# Designing a minibinder for a YbgC/FadM thioesterase

The target is a bacterial acyl-CoA thioesterase of the YbgC/FadM family.

Target sequence: MQFRVYYEDTDAGGVVYHGRYLGFFERGRTEYFRERGFSVQELHDEGTIFPVVRMEIDFRYPARLDDLVQVEVEIASVGNTSFTLLQKLIRVTDEKLLSEAKVTLVCVSEEMKPKRLPTWLKELAGGV

Starting minibinder sequence: GPEIKNIGVRIHTADLTPETVEKFVRDVDAAHELQAASEHVGLRIVMEVDTKNDFAPNIRLLQMVMRVLQSR

Every structure and change in binding described here is computed, not measured.

## Round 1: R44M

Does R44M damage the interface between the starting binder and the target?

Result: No, binding is predicted to hold. Arg44, on the binder's second strand, forms salt bridges with target Glu56 and Asp58. Methionine gives up the charge but lies against both residues, which may compensate. The starting design stays.

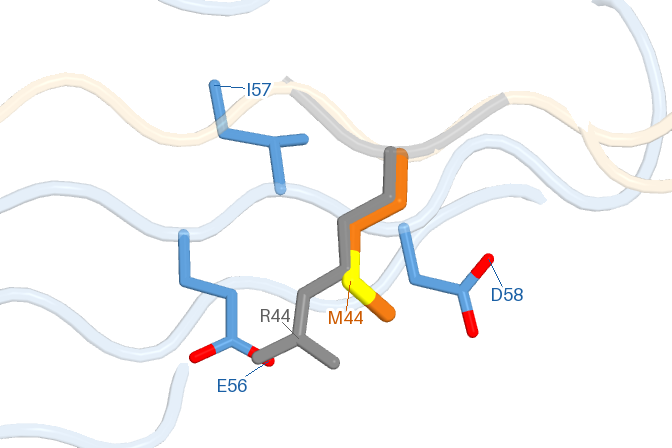
R44M beside target Glu56, Ile57 and Asp58, with the old side chain gray, the new one orange and target residues blue. Dashes in these pictures mark polar contacts in a single prediction; the text goes by what most predictions agree on, which may be fewer bonds.

## Round 2: R10Y and L62Y

Would R10Y together with L62Y hurt how the binder sticks?

Result: Yes, the pair is predicted to hurt and is dropped. On the binder's first strand, Tyr10 removes a positive charge near target Arg54 but finds no lasting contact. On its second helix, Leu62 touches target Val52 and Val53, whereas tyrosine reaches only Val52. The ring may fit poorly, though neither mutation is tested alone.

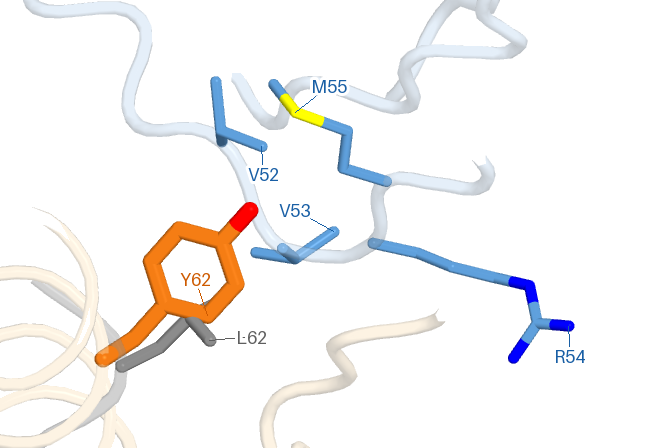
L62Y with target Val52, Val53, Arg54 and Met55.

## Round 3: H32L

Does H32L make a better binder, a worse one or an equivalent one?

Result: Equivalent, by prediction. His32, on the binder's first helix, hydrogen-bonds to target Asp11 and His18 and rests against Val15, Tyr17 and His18. Leucine keeps only the packing against His18. The contacts do not explain why this costs so little. His32 stays.

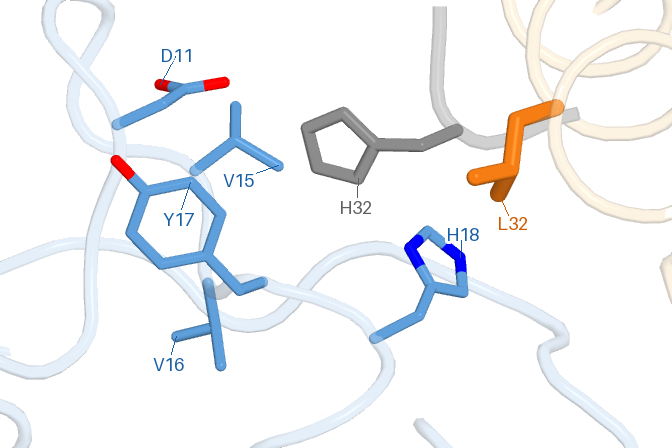
H32L with target Asp11 and Val15 through His18.

## Round 4: V49L

Does the V49L variant lose or gain affinity relative to the best design so far?

Result: It loses predicted affinity, so Val49 stays. Both residues at this second-strand position touch target Val53 and hydrogen-bond to its backbone. Nearby, binder Gln63 and Met66 gain contact with target Val52, while binder Ile59 loses target Val53 and binder Leu62 loses Val52. The larger leucine may be nudging the second helix.

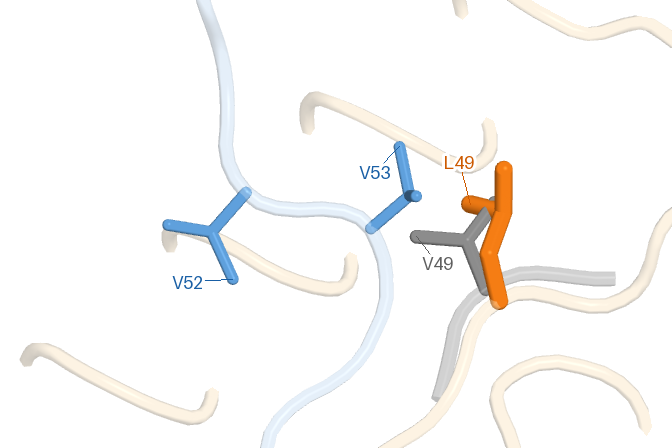
V49L with target Val52 and Val53.

## Round 5: A56F

Is the interface damaged by A56F?

Result: No, modelled binding holds. Ala56, on the binder's second helix, touches target Met112. Phenylalanine also reaches target Val108 and Pro114, and binder Phe55 gains target Val53. The extra nonpolar contact brings no clear benefit, and the mutation is left behind.

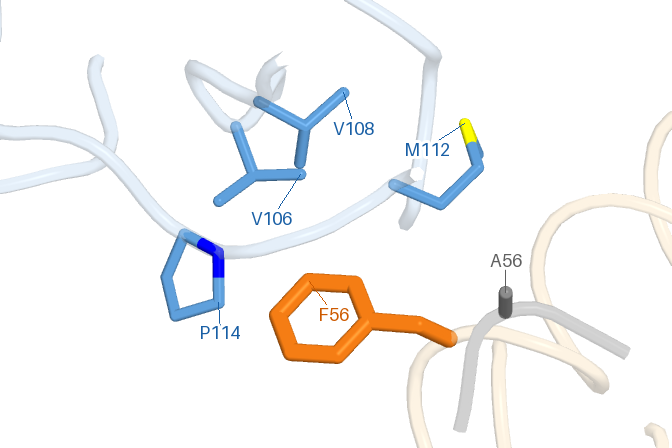
A56F with target Val106, Val108, Met112 and Pro114.

## Round 6: L43V

Would L43V weaken the binder's grip on the target?

Result: No, it is actually predicted to help. Like leucine, valine on the second strand sits against target His18 and Phe59 and pairs with the Phe59 backbone. Binder Ile45 now reaches target His18, binder His32 lets go of it, and binder Glu33 approaches the similarly charged target Asp11. Valine's branched shape suits strands and may help this one settle. L43V is carried forward.

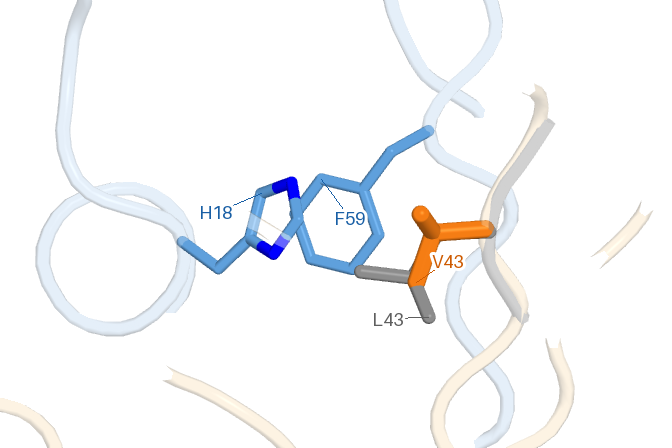
L43V with target His18 and Phe59.

## Round 7: V41L

How does V41L compare: better, worse or equivalent?

Result: The prediction is equivalent, and Val41 stays. This second-strand valine only grazes target Phe59 and Arg60, and leucine grazes just Arg60. A position so peripheral probably has little use for a larger nonpolar side chain.

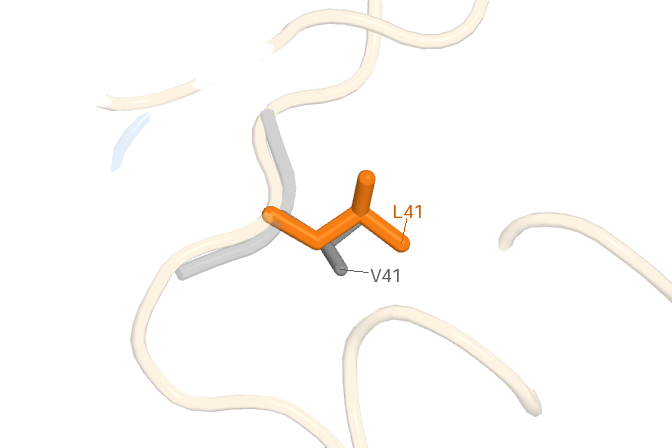
V41L, with no target residue near enough to draw.

## Round 8: M47R

Is affinity lost or gained with M47R?

Result: A large loss is predicted. Met47, on the binder's second strand, nestles against target Leu22 and Met55 and pairs with the Met55 backbone. The arginine variant cannot be placed reliably on the target, so its contacts are unknown. Burying a charge in this nonpolar patch is a plausible cause. Met47 stays.

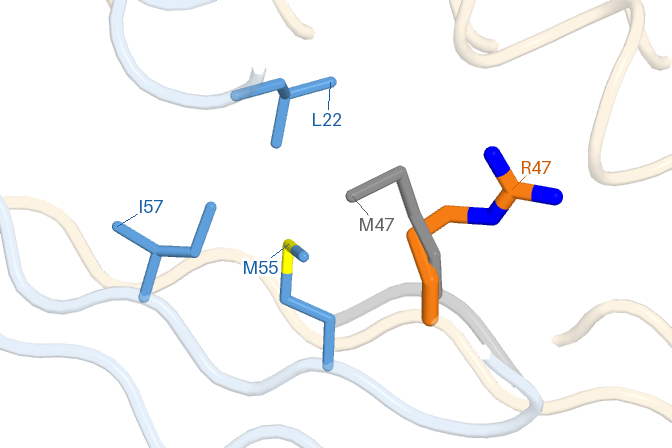
M47R with target Leu22, Met55 and Ile57.

## Round 9: A36S

Does A36S harm the interface?

Result: No, binding is expected to hold. Ala36, on the binder's first helix, leans on target Val15, while the more polar serine only brushes Val15 and Asp11. That small contact appears to matter little, and the design is unchanged.

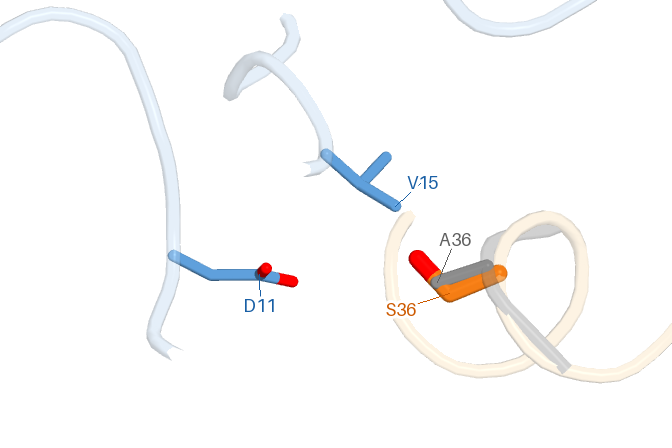
A36S with target Asp11 and Val15.

## Round 10: Q35S and L69K

Would combining Q35S and L69K hurt binding?

Result: Yes, it is predicted to hurt badly, and both are dropped. Gln35, on the binder's first helix, hydrogen-bonds to target His18 and the Phe59 backbone, which serine seems too short to reach. On the second helix, Leu69 rests on target Leu22, whereas charged lysine merely skims Leu22 and Gly19. Either loss, or both, could be responsible.

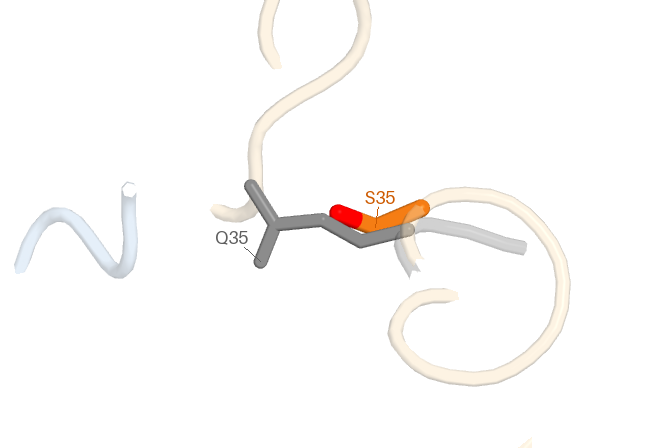
Q35S, with the old binder laid onto the new pose and no target residue near enough to draw.

## Round 11: H32W and M47L

Do H32W and M47L together give a better, worse or equivalent binder?

Result: A worse binder, as modelled, so neither is kept. Binder Trp32 still touches target Val15 but loses Tyr17 and the hydrogen bond to Asp11. Binder Leu47 retains the backbone pairing but no longer packs against target Leu22 and Met55. Since position 32 tolerates leucine, suspicion leans toward M47L, although bulky tryptophan may cause trouble of its own.

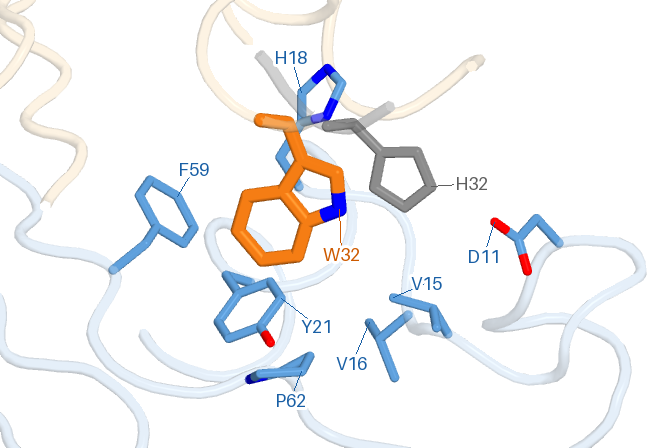
H32W with surrounding target residues, including Asp11, Val15, His18 and Phe59.

## Round 12: A36Y and I59W

Does a variant with A36Y and I59W lose or gain affinity?

Result: It loses computed affinity and is set aside. Binder Tyr36 touches target Val15, as alanine does. On the second helix, Ile59 contacts target Pro51, Val53 and Met112. Tryptophan loses Val53, and so does binder Leu62. The added bulk may hold that helix away, but the two mutations cannot be separated.

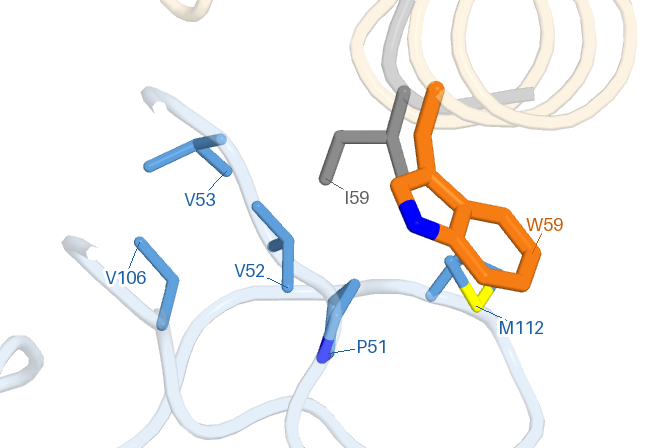
I59W with target Pro51, Val52, Val53, Val106 and Met112.

## Round 13: G42R and I59A

Do G42R and I59A together damage the interface?

Result: No, they are predicted to benefit binding, and both join L43V in the best design so far. On the second strand, Gly42 hardly reaches target Phe59. Arginine hydrogen-bonds to target Tyr61 and lies along target Arg60 despite their shared charge. Binder Ala59 gives up isoleucine's packing and only brushes target Met112, which the binder's own Arg60 now contacts. The gain could come from the new strand contacts, a less crowded helix, or both.

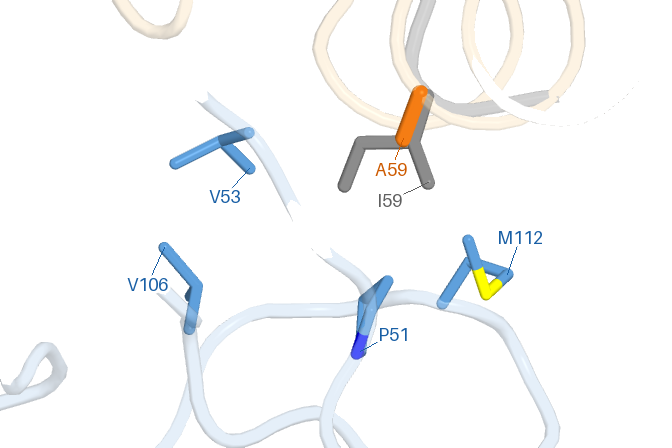
I59A with target Pro51, Val53, Val106 and Met112.

## Round 14: R72K

Would R72K hurt how the binder holds on?

Result: No, no real effect is predicted. Arg72, the binder's last residue, makes only glancing contact with target Tyr17, and lysine does likewise with Tyr17 and Arg20. Keeping the charge at a loosely engaged end probably changes little. Arg72 stays.

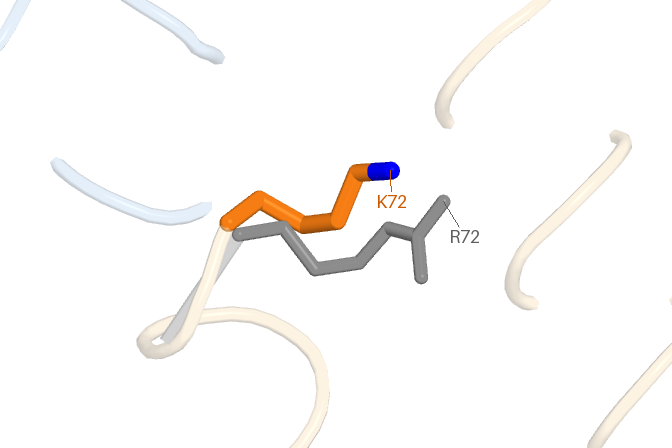
R72K, with no target residue near enough to draw.

## Round 15: H12N and F55L

Is the binder better, worse or equivalent with H12N and F55L?

Result: Equivalent in the prediction, so neither is adopted. Position 12, on the binder's first strand, makes no persistent target contact with either residue. On the second helix, Phe55 covers target Val53, Val106, Val108 and Pro114. Leucine keeps all but Val108, which is apparently enough for this nonpolar surface.

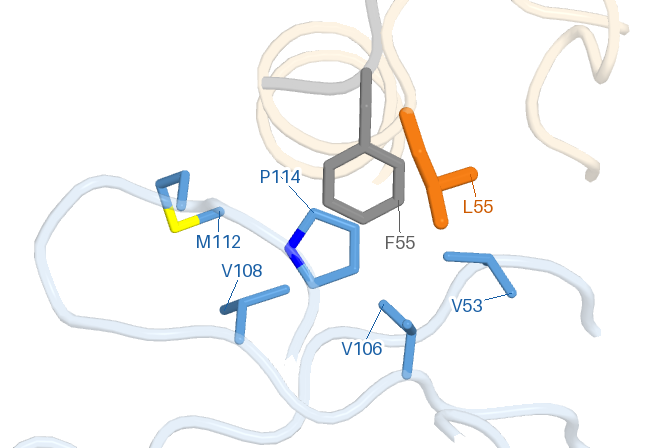
F55L with target Val53, Val106, Val108, Met112 and Pro114.

## Round 16: M66D and L69H

Does affinity fall or rise with M66D and L69H?

Result: Predicted affinity falls sharply, and the pair is dropped. On the binder's second helix, Met66 and Leu69 both cover target Leu22, and Met66 also touches target Val52. Asp66 only grazes target Arg20, while His69 shifts to target Tyr17 and Gly19. Other contacts along the helix also go, including binder Arg67's salt bridge to target Glu26. Polar replacements probably suit the Leu22 patch poorly, though each one's share is unknown.

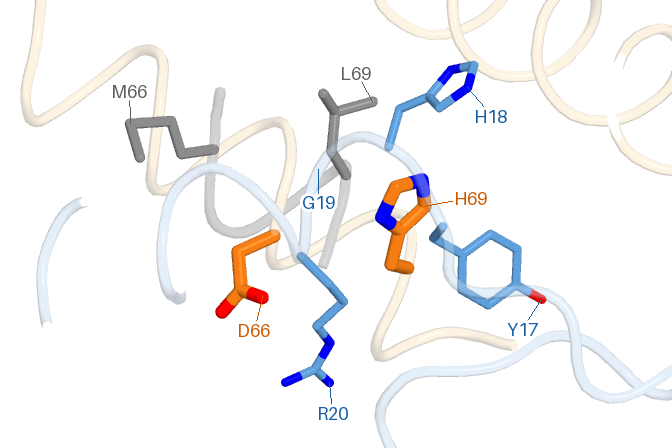
L69H and M66D with target Tyr17 through Arg20, the old binder laid onto the new pose.

## Round 17: R67W

Does R67W impair the interface?

Result: No, computed binding holds. Arg67, on the binder's second helix, forms a salt bridge with target Glu26, while tryptophan finds no stable partner. The bridge seems dispensable, perhaps because water competes for both charges. The design stays as it is.

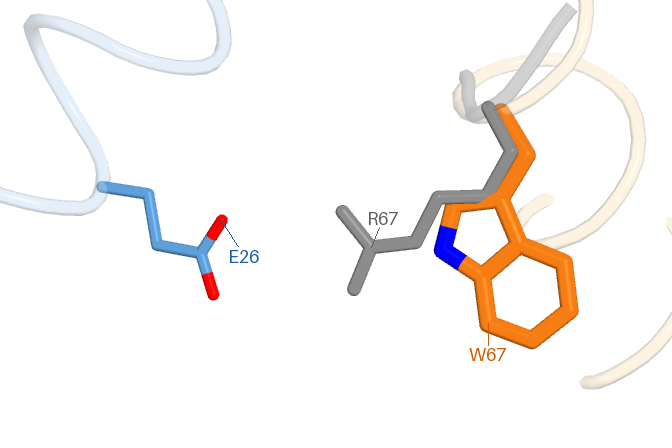
R67W with target Glu26.

## Round 18: L69V

Would L69V loosen the binder's hold?

Result: No, little change is expected. Valine on the second helix touches target Leu22 just as leucine does, suggesting that a smaller nonpolar side chain can do this job. With no clear gain, Leu69 stays.

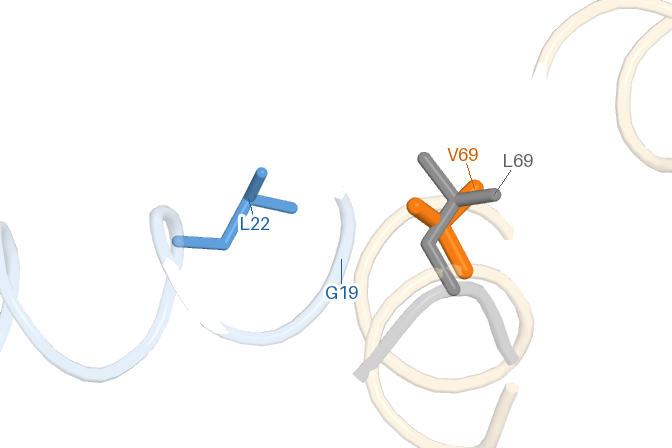
L69V with target Gly19 and Leu22.

## Round 19: V49A

Does V49A yield a better, worse or equivalent binder?

Result: A better binder is predicted, and V49A is kept. Alanine preserves the second strand's backbone hydrogen bond and packing with target Val53, so the contacts alone do not explain the gain. Taken with the loss from V49L, it suggests that room here is limited.

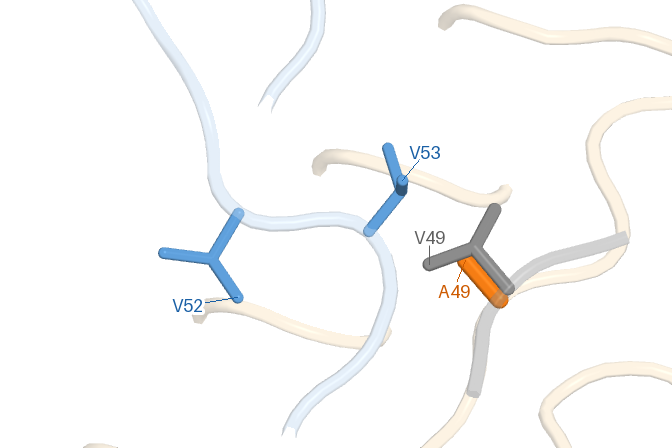
V49A with target Val52 and Val53.

## The overall best design

The best design carries G42R, L43V, V49A and I59A. It is predicted to bind far better than the start, with a confidently modelled interface.

Final sequence: GPEIKNIGVRIHTADLTPETVEKFVRDVDAAHELQAASEHVRVRIVMEADTKNDFAPNARLLQMVMRVLQSR

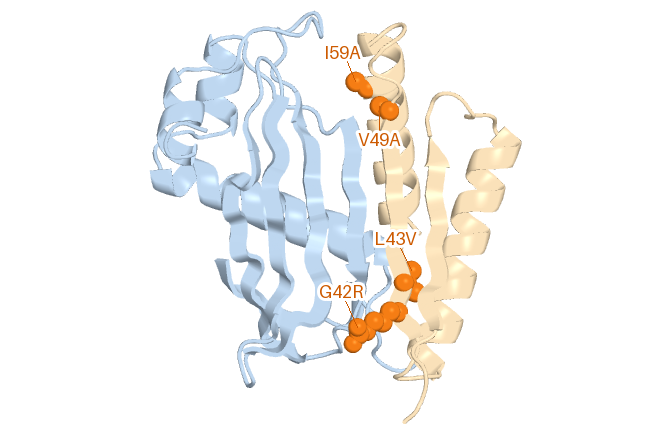
The final complex, with the target pale blue, the binder pale orange and side chains that differ from the start as orange spheres.

## What this target wants from a binder

The predictions favor a binder strand whose positions 43, 45, 47 and 49 pair with the backbone of target Phe59, Ile57, Met55 and Val53. Compact side chains do best at its ends, with valine at 43 and alanine at 49. Methionine is the preferred choice tried at 47, against target Leu22 and Met55.

Around that strand, they favor nonpolar residues at binder positions 66 and 69 over target Leu22, and at binder position 55 over target Val53, Val106 and Pro114. Binder Gln35, with its hydrogen bonds, and Leu62 look worth keeping, although they and Met66 are changed only in paired mutations. Binder Arg42 and Ala59 are likewise favored only as a pair. The salt bridges from binder positions 44 and 67 each appear replaceable.

Above all, the predictions argue against charged side chains facing target Leu22, a feature of every large loss. They also discourage extra bulk near target Val53, at binder position 49 and possibly at 59 and 62.